# Nanobody edits against a bacterial DUF6429 domain-containing protein

The target is a bacterial DUF6429 domain-containing protein.

Target sequence: MEYDKDKVDEMTLALMFLVTSKQGDGGKAWRAFDLQTLHRLHAKGWLGEPKSREILVPVTPEGMKKAEELFRKHFQT

Starting nanobody: QVQLQESGGGLVQAGGSLRLSCAASGSIVSSMIMGWYRQAPGKQRELVAHSLTDGSIYYADSVKGRFTISRDNAKNTVYLQMNSLKPEDTAVYYCNAVEEISPLDSDDYWGQGTQVTVSS

Predicted starting complex, target first:
């Protein structure tokens, strides 16, 4: 099935806003998303490196801002 | 048990080109997320190029248009073609492989690195 990976990445990051704990300028989030999407988000500069066997993934300061922006855009009432 | 061996680094003048190679053993590159990272002295390791198993390819903004990641599945090898090199590209370049072990987790592998030095 062909699909828009950039849209998947944005929606995934938006939903990660709900599970991200703030730490300093960035955060940590539960990595319970598909591995390809997590690595695309890392390549986009929104996540730190998803590491083997770790249940949390770092969220960069840019990722924190983008996650909130996308969440508000798509889900805020 | 994937092992990665980088080669092709060296000294080159600004404006020049190099091709890095990453030969893999213990698994097939077509089944793994393959990437190139670099680390300059005193800096954090940064992602340079990423080739996902779904065919997606991503480049850091600082290298777009100059660097190309590619795969040769018959040789089980991944390449980084680096053109129009700048002194700022000077770093140790690392090959990275991510092998999915479940939908939510992976085994990550790293090569030993190859030095690229770009003189002005």
């Amino acid at each position: 099935m062909e699909y828009d990976k950039d849209k998947v990445d944005e929606m995934t990051l938006a939903l990660m806003f709900l599970v991200t704990s703030k730490q300093g300028d960035g955060g940590k989030a539960w990595r319970a998303f598909d591995l390809q999407t997590l690595h695309r988000l890392h390549a986009k500069g929104w996540l730190g490196e998803p590491k083997s066997r770790e249940i949390l993934v770092p969220v960069t300061p840019e990722g924190m801002k983008k996650a909130e922006e996308l969440f508000r855009k798509h889900f805020q009432t | 048990q994937v092992q990665l061996q980088e080669s092709g680094g060296g000294l080159v003048q600004a404006g020049g080109s190099l091709r890095l190679s990453c030969a893999a053993s213990g698994s097939i590159v077509s089944s793994m997320i393959m990437g190139w990272y670099r680390q300059a002295p005193g800096k954090q390791r940064e992602l340079v190029a990423h080739s996902l198993t779904d065919g997606s390819i991503y480049y850091a903004d600082s290298v777009k248009g100059r660097f190309t990641i590619s795969r040769d599945n018959a040789k089980n090898t991944v390449y980084l073609q680096m053109n129009s090199l700048k002194p700022e590209d000077t770093a140790v370049y690392y090959c990275n492989a991510v092998e999915e072990i479940s939908p939510l987790d992976s085994d990550d592998y790293w090569g030993q690195g190859t030095q690229v030095t770009v003189s002005s």

All structures and binding effects described here are inferred by computation, not observed in experiments.

## L104H

The first candidate replaces Leu104 (numbered sequentially along the chain) in the binder's CDR3 loop. The starting design cannot be placed reliably on the target, so the leucine has no assignable contacts.

The predicted verdict on L104H is improved binding, and this candidate becomes the reference, the best design so far. His104 rests against target Ala32 and Phe33, and its backbone hydrogen-bonds to target Arg31. A compact, polar ring may suit this loop edge better than leucine does.

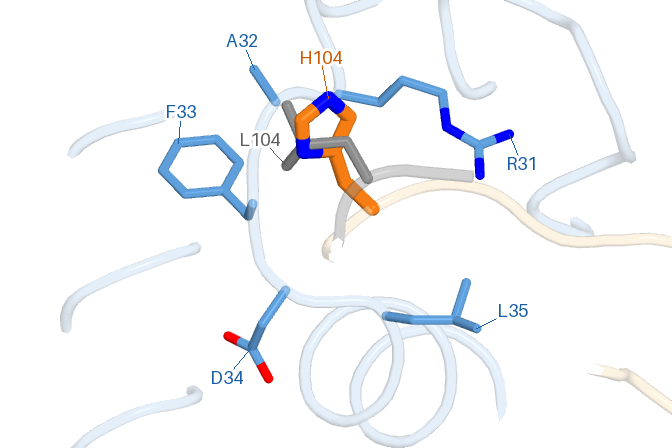
L104H beside target Arg31, Ala32 and Phe33, with the old side chain in gray, the new one in orange and target residues in blue. Only one of the repeated predictions is pictured each time, with dashes for its possible hydrogen bonds; the text follows the consensus of the predictions, so the two can differ.

## H104Y+D108S

Both edits fall in CDR3. Binder His104 contacts target residues Arg31 to Phe33, while Asp108 hydrogen-bonds to the backbone of target Ser52 and lies near the like-charged Glu49.

When H104Y+D108S is applied, contact with the target should weaken sharply. No dependable binding arrangement emerges. Tyrosine may be too large, or serine too short to reach the target backbone, but the pair does not separate these possibilities.

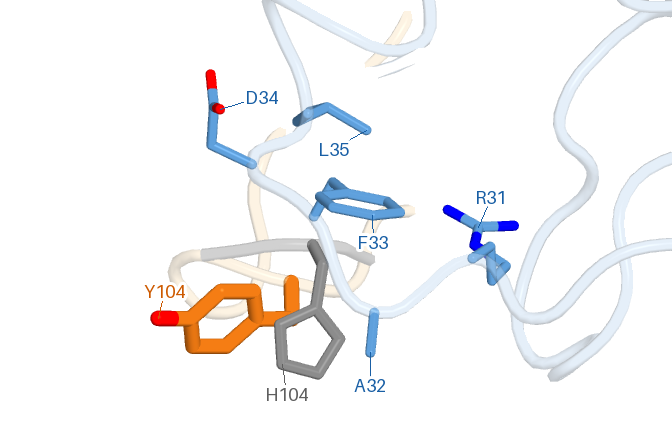
H104Y with target residues Arg31 to Leu35.

## Y58I+D108N

Binder Tyr58, in CDR2, lies against target Ala43. Asp108 sits on target Ser52, close to Glu49.

As far as binding the target goes, Y58I+D108N is predicted to be neutral, and it is not kept. Ile58 touches target Arg40 as well as Ala43. Asn108 removes the like-charge pairing and hydrogen-bonds with the Pro50 backbone and Ser52. Binder Ile101 and Asp105 lose packing against target Arg53, which may offset the gains.

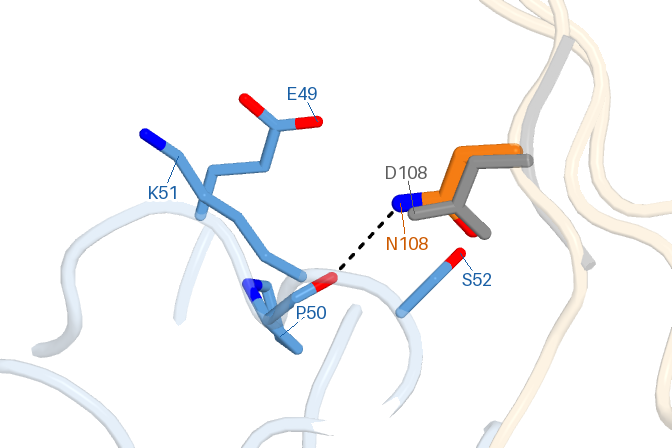
D108N with target residues Glu49 to Ser52.

## L52R

Binder Leu52, in CDR2, lies against Gln36 and Arg40 on a target helix.

One would expect the L52R variant to bind far more weakly than the reference. Its position on the target becomes uncertain. The likely reason is that a long, positively charged side chain replaces a compact nonpolar one directly beside the target's own positive Arg40.

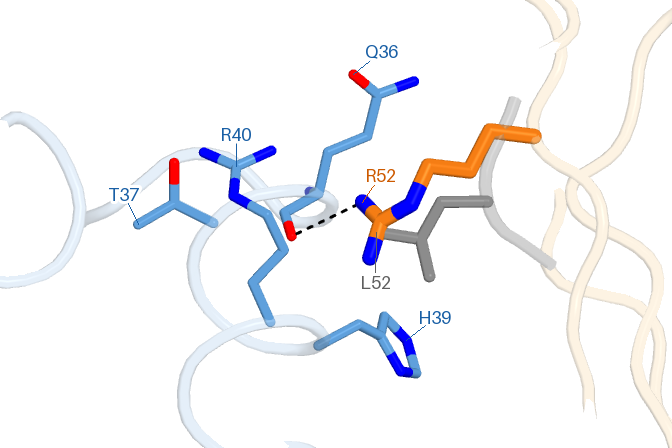
L52R with target Gln36, His39 and Arg40.

## D107M

Binder Asp107, in CDR3, forms a salt bridge with target Arg53.

Against the reference, D107M loses heavily on predicted affinity, and no convincing complex forms. Methionine has no charge with which to pair with the arginine. Because the edit is made alone, it points to Asp107 as an important anchor, probably through that salt bridge.

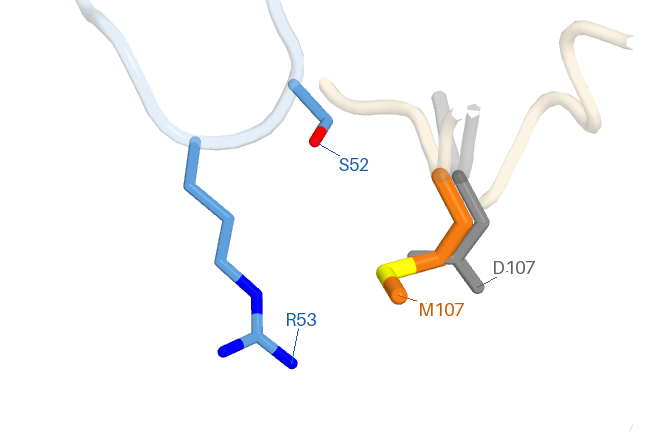
D107M with target Ser52 and Arg53.

## Y58H+P103G

Binder Tyr58 touches target Ala43, and Pro103 in CDR3 shares a backbone-to-backbone hydrogen bond with target Leu35.

Here Y58H+P103G keeps predicted binding about steady, so the reference stands. His58 contacts target Arg40 and Ala43, and Gly103 retains the bond to Leu35. That bond uses only the main chain, which may explain why the proline ring can be spared.

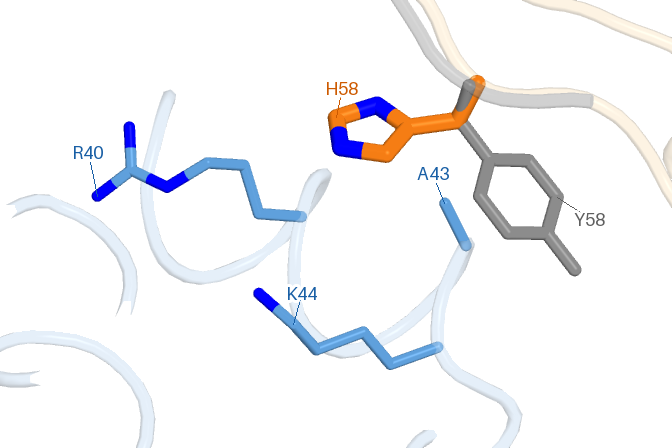
Y58H with target Arg40, Ala43 and Lys44.

## S56F+Y58H

Both edits lie in CDR2. Binder Ser56 grazes target Lys5 and Arg40, and Tyr58 meets Ala43.

The computed verdict on S56F+Y58H is greatly reduced binding, with no settled placement on the target. Since His58 is tolerated in the preceding candidate, suspicion falls on Phe56. Its large hydrophobic ring may fit poorly between long, charged target side chains.

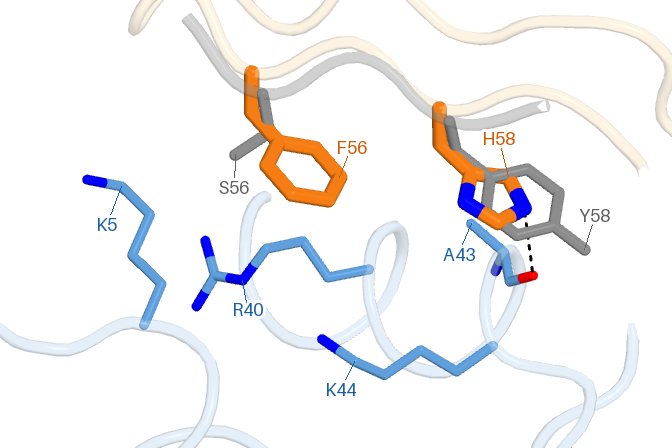
S56F+Y58H with target Lys5, Arg40 and Ala43.

## L52I+Y58R+P103T

Binder Leu52 contacts target Gln36 and Arg40, Tyr58 contacts Ala43, and Pro103 bonds to the Leu35 backbone.

When these edits are applied, contact with the target should weaken severely. The binder no longer has a well-defined position. Arg58 would bring positive charge near target Arg40 and Lys44, while isoleucine and threonine branch close to the backbone and could disturb their loops. No single edit can be blamed.

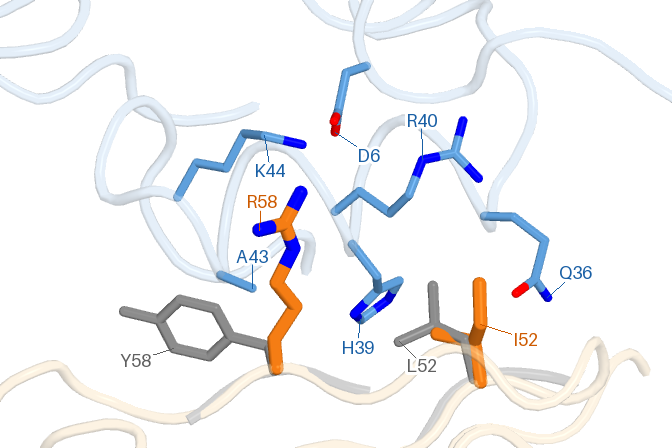
L52I+Y58R laid onto the reference's pose, with target Gln36, Arg40, Ala43 and Lys44.

## I33N+L52Q

Binder Ile33, in CDR1, rests on target Gln36 and His39. Leu52 covers Gln36 and Arg40 on the same helix.

For binding the target, I33N+L52Q is predicted to be strongly detrimental, and the complex cannot be modelled with confidence. Both edits exchange a hydrocarbon side chain for an amide. Although these target residues are polar, their ring faces and carbon stems probably favor a nonpolar cover.

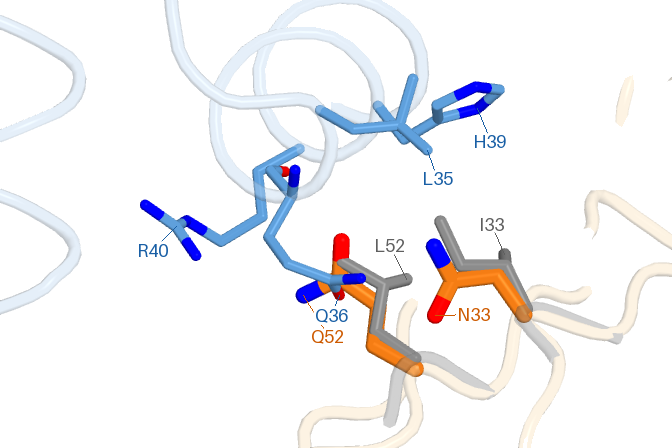
I33N+L52Q laid onto the reference's pose, with target Leu35, Gln36, His39 and Arg40.

## I33M+Y58A

Binder Ile33 contacts target Gln36 and His39, and Tyr58 lies against Ala43.

One would expect the I33M+Y58A variant to bind much more tightly than the reference, and it becomes the new reference. Met33 extends its contacts to target Leu35, while Ala58 only brushes Ala43. Binder Leu52 shifts from Arg40 to His39, and Asp54 gains packing and a backbone hydrogen bond with Gln36. Binder Val98 and Ile101 lose contact with His39 and Arg53, respectively.

Flexible methionine may follow the helix surface better, and removing the tyrosine may let CDR2 settle. Neither edit is tested alone, so the credit is shared.

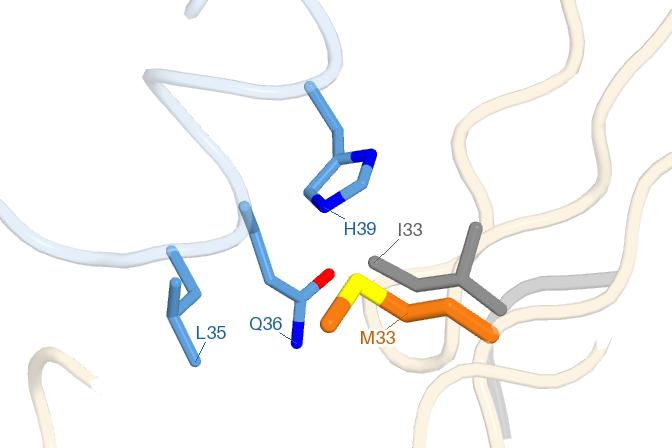
I33M with target Leu35, Gln36 and His39.

## P103F+D105S+D107Y

In CDR3, binder Pro103 bonds to the backbone of target Leu35. Asp105 and Asp107 both form salt bridges with target Arg53, and Asp105 also hydrogen-bonds to its backbone.

Against the reference, this variant loses by a wide margin on predicted affinity, and no credible pose remains. It strips Arg53 of its acidic partners and adds bulky rings to the loop. The loss of Asp107 could be sufficient, as D107M suggests.

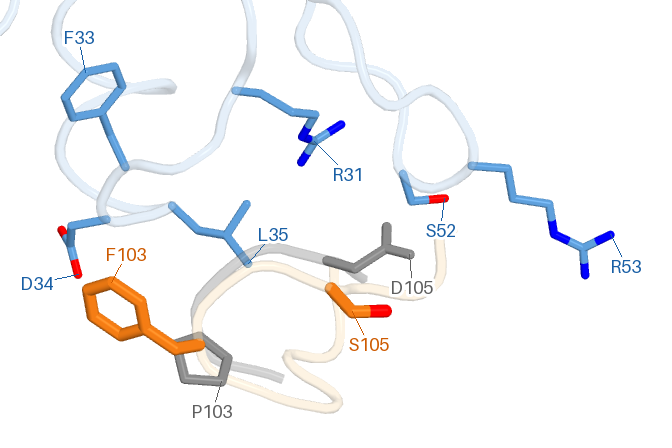
P103F+D105S with target Leu35, Ser52 and Arg53.

## D108N

This edit now appears alone. In the current reference, binder Asp108 lies against target Ser52 and hydrogen-bonds to its backbone.

Here D108N keeps modelled binding essentially steady and is not adopted. Asn108 hydrogen-bonds to target Ser52 and the Pro50 backbone, while binder His50 and Val98 gain contact with Ala43 and His39, respectively. The negative charge appears dispensable, perhaps because a similarly sized amide supplies alternative hydrogen bonds.

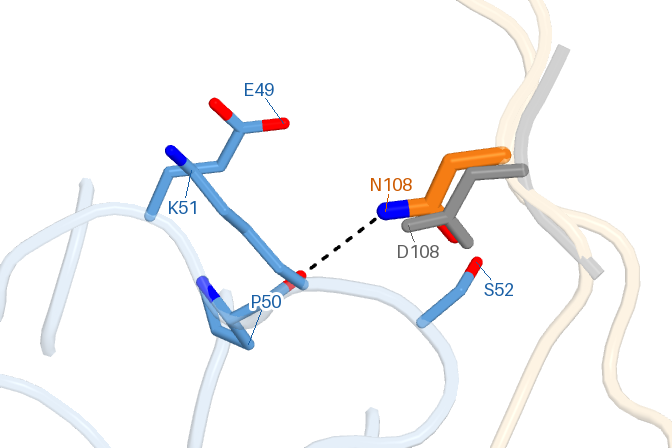
D108N alongside target Glu49, Pro50, Lys51 and Ser52.

## H104G

Binder His104 touches target Ala32 and Phe33, hydrogen-bonds to the Phe33 backbone, and uses its own backbone to bond to Arg31.

The predicted verdict on H104G is roughly unchanged binding, and histidine stays. Gly104 keeps only the bond to Arg31, and binder Tyr37 loses its hydrogen bond to target His42. The ring is apparently not essential in this reference. The earlier gain from L104H may therefore owe something to removing leucine or to freeing the backbone to meet Arg31.

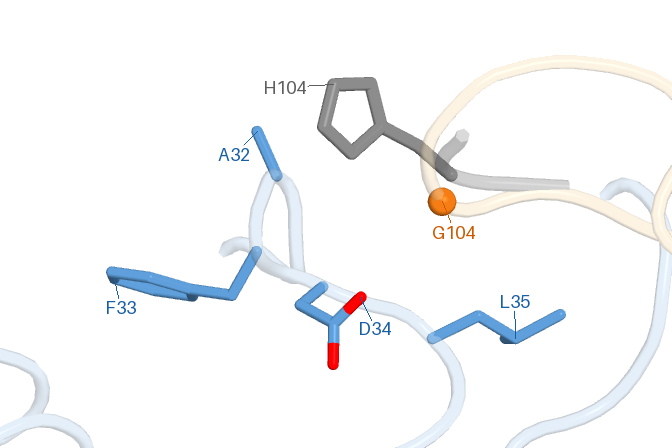
H104G with target residues Ala32 to Leu35.

## E100I+D107E

In CDR3, binder Glu100 lies against target Leu35, and Asp107 pairs with Arg53.

When E100I+D107E is applied, contact with the target should weaken greatly. Ile100 still touches Leu35 and Glu107 keeps the salt bridge, but binder His104 loses its bond to Arg31 and Asp105 its bond to the Arg53 backbone. Either edit may displace the loop, so retaining the charge pair is not enough.

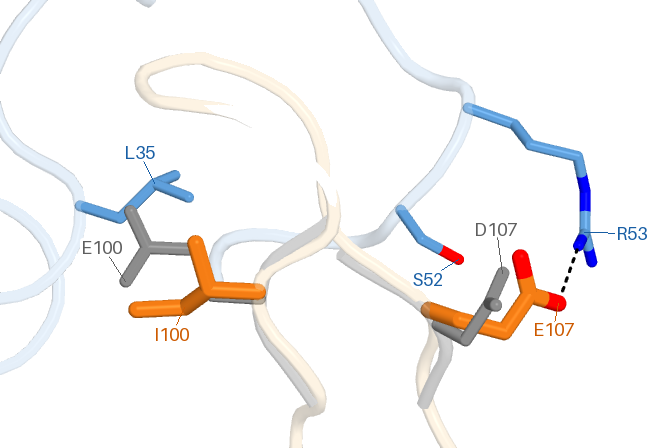
E100I+D107E with target Leu35, Ser52 and Arg53.

## P103G+D105N+D108N

Binder Pro103 bonds to the target Leu35 backbone. Asp105 holds target Arg53 through a salt bridge and a hydrogen bond to its backbone, and Asp108 contacts Ser52.

As far as binding goes, this combination is predicted to be beneficial, and it becomes the reference. Gly103 preserves the Leu35 bond. Asn105 gives up the salt bridge but hydrogen-bonds to the backbones of target Arg53 and Glu54, and Asn108 bonds with the Pro50 backbone and Ser52. Binder Val98, Ile101 and His104 gain contact with target His39, Arg53 and Arg31, respectively.

A more flexible, less acidic CDR3 may lie better along this target loop. D108N is neutral alone and P103G is neutral alongside Y58H, so the gain may come from D105N or from the combination.

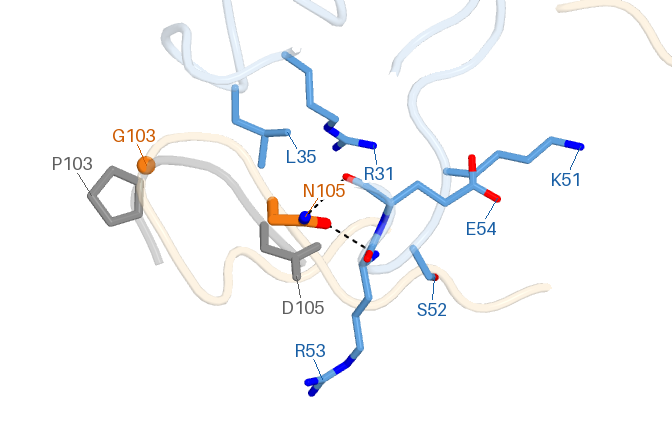
P103G+D105N with target Leu35, Arg53 and Glu54.

## S106Q

Binder Ser106, in CDR3, shares a main-chain hydrogen bond with target Arg53.

One would expect the S106Q variant to bind about as tightly as the reference, which stays in place. Gln106 keeps that bond, adds hydrogen bonds to target Arg31, His39 and the Pro50 backbone, and touches Leu35 and Lys51. However, binder Gly103 loses its bond to Leu35, and His104 and Asn108 lose some packing. The longer side chain seems to gain contacts at its neighbors' expense.

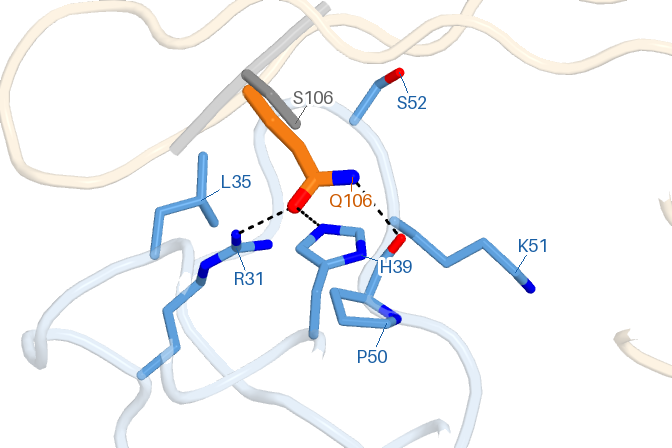
S106Q with target Arg31, Leu35, His39 and Pro50.

## H104V+N108M

Binder His104 lies along target Arg31, Ala32 and Phe33. Asn108 hydrogen-bonds with the target Pro50 backbone and Ser52.

Against the reference, H104V+N108M loses badly on predicted affinity. Val104 keeps the Arg31 bond but rests only on Ala32, and Met108 gives up the Pro50 bond while touching Lys51. Binder Gly103 and Asn105 also lose their bonds to the target backbone. Since glycine is tolerated at 104, a distorted loop is a likelier cause than loss of the ring, though either edit could be responsible.

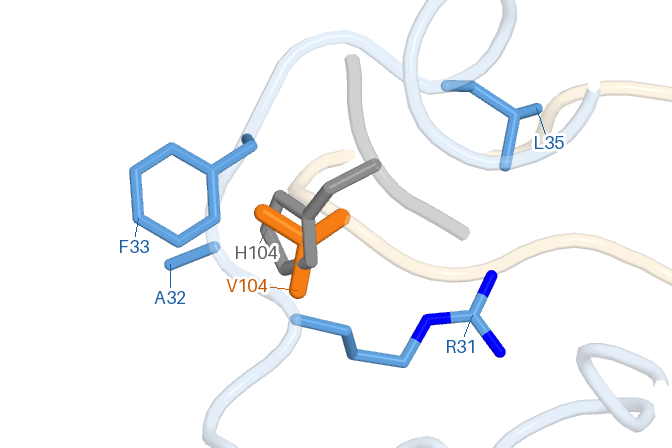
H104V with target Arg31, Ala32 and Phe33.

## D54F+G103D

Binder Asp54, in CDR2, forms salt bridges with target Lys5 and Arg40, and its backbone hydrogen-bonds to Lys5 and Gln36. Gly103 bonds to the target Leu35 backbone.

Here D54F+G103D lowers predicted binding drastically, leaving no trustworthy placement. Phenylalanine cannot pair with the positive charges, and aspartate at 103 puts a charge near nonpolar Leu35. Either change could account for the loss.

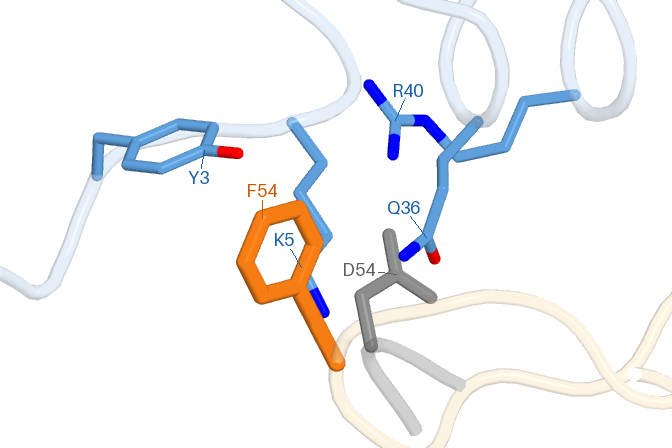
D54F laid onto the reference's pose, with target Lys5, Gln36 and Arg40.

## The resulting design and the target's preferences

The best design overall carries I33M+Y58A+P103G+L104H+D105N+D108N. It is predicted to bind far better than the starting nanobody, although confidence in its modelled interface is only moderate.

Final sequence: QVQLQESGGGLVQAGGSLRLSCAASGSIVSSMMMGWYRQAPGKQRELVAHSLTDGSIAYADSVKGRFTISRDNAKNTVYLQMNSLKPEDTAVYYCNAVEEISGHNSDNYWGQGTQVTVSS

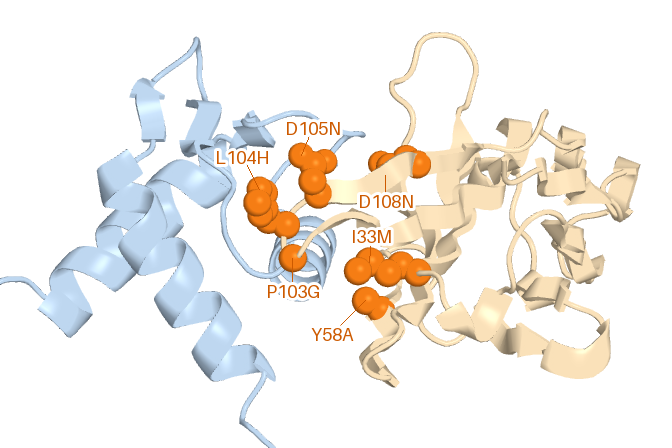
The final complex, with the target in pale blue, the binder in pale orange and side chains that differ from the start as orange spheres.

On the target helix bearing Leu35, Gln36 and His39, the predictions favor nonpolar cover from binder Met33 and Leu52, with a small alanine at 58 accompanying the methionine. They also favor acidic partners for the target's basic residues: Asp107 for Arg53 and, less directly tested, Asp54 for Lys5 and Arg40. Untested framework contacts complete the interface, including binder Tyr37 with target His42 and binder Arg45 with target Glu49.

Along the target loops, the predictions favor a CDR3 that preserves main-chain hydrogen bonds. Glycine or proline serves at 103, histidine or glycine at 104, and serine or glutamine at 106. Asparagines at 105 and 108, together with Gly103, suit the exposed target backbone from Pro50 to Glu54.

The clearest changes to avoid are arginine at 52 and loss of the aspartate at 107. Combined edits also argue against bulky aromatics at 54, 56, 103 and 104, amides at 33 and 52, and nonpolar replacements at 104 and 108 together. Extra contacts offer no predicted advantage when they cost the loop its existing bonds.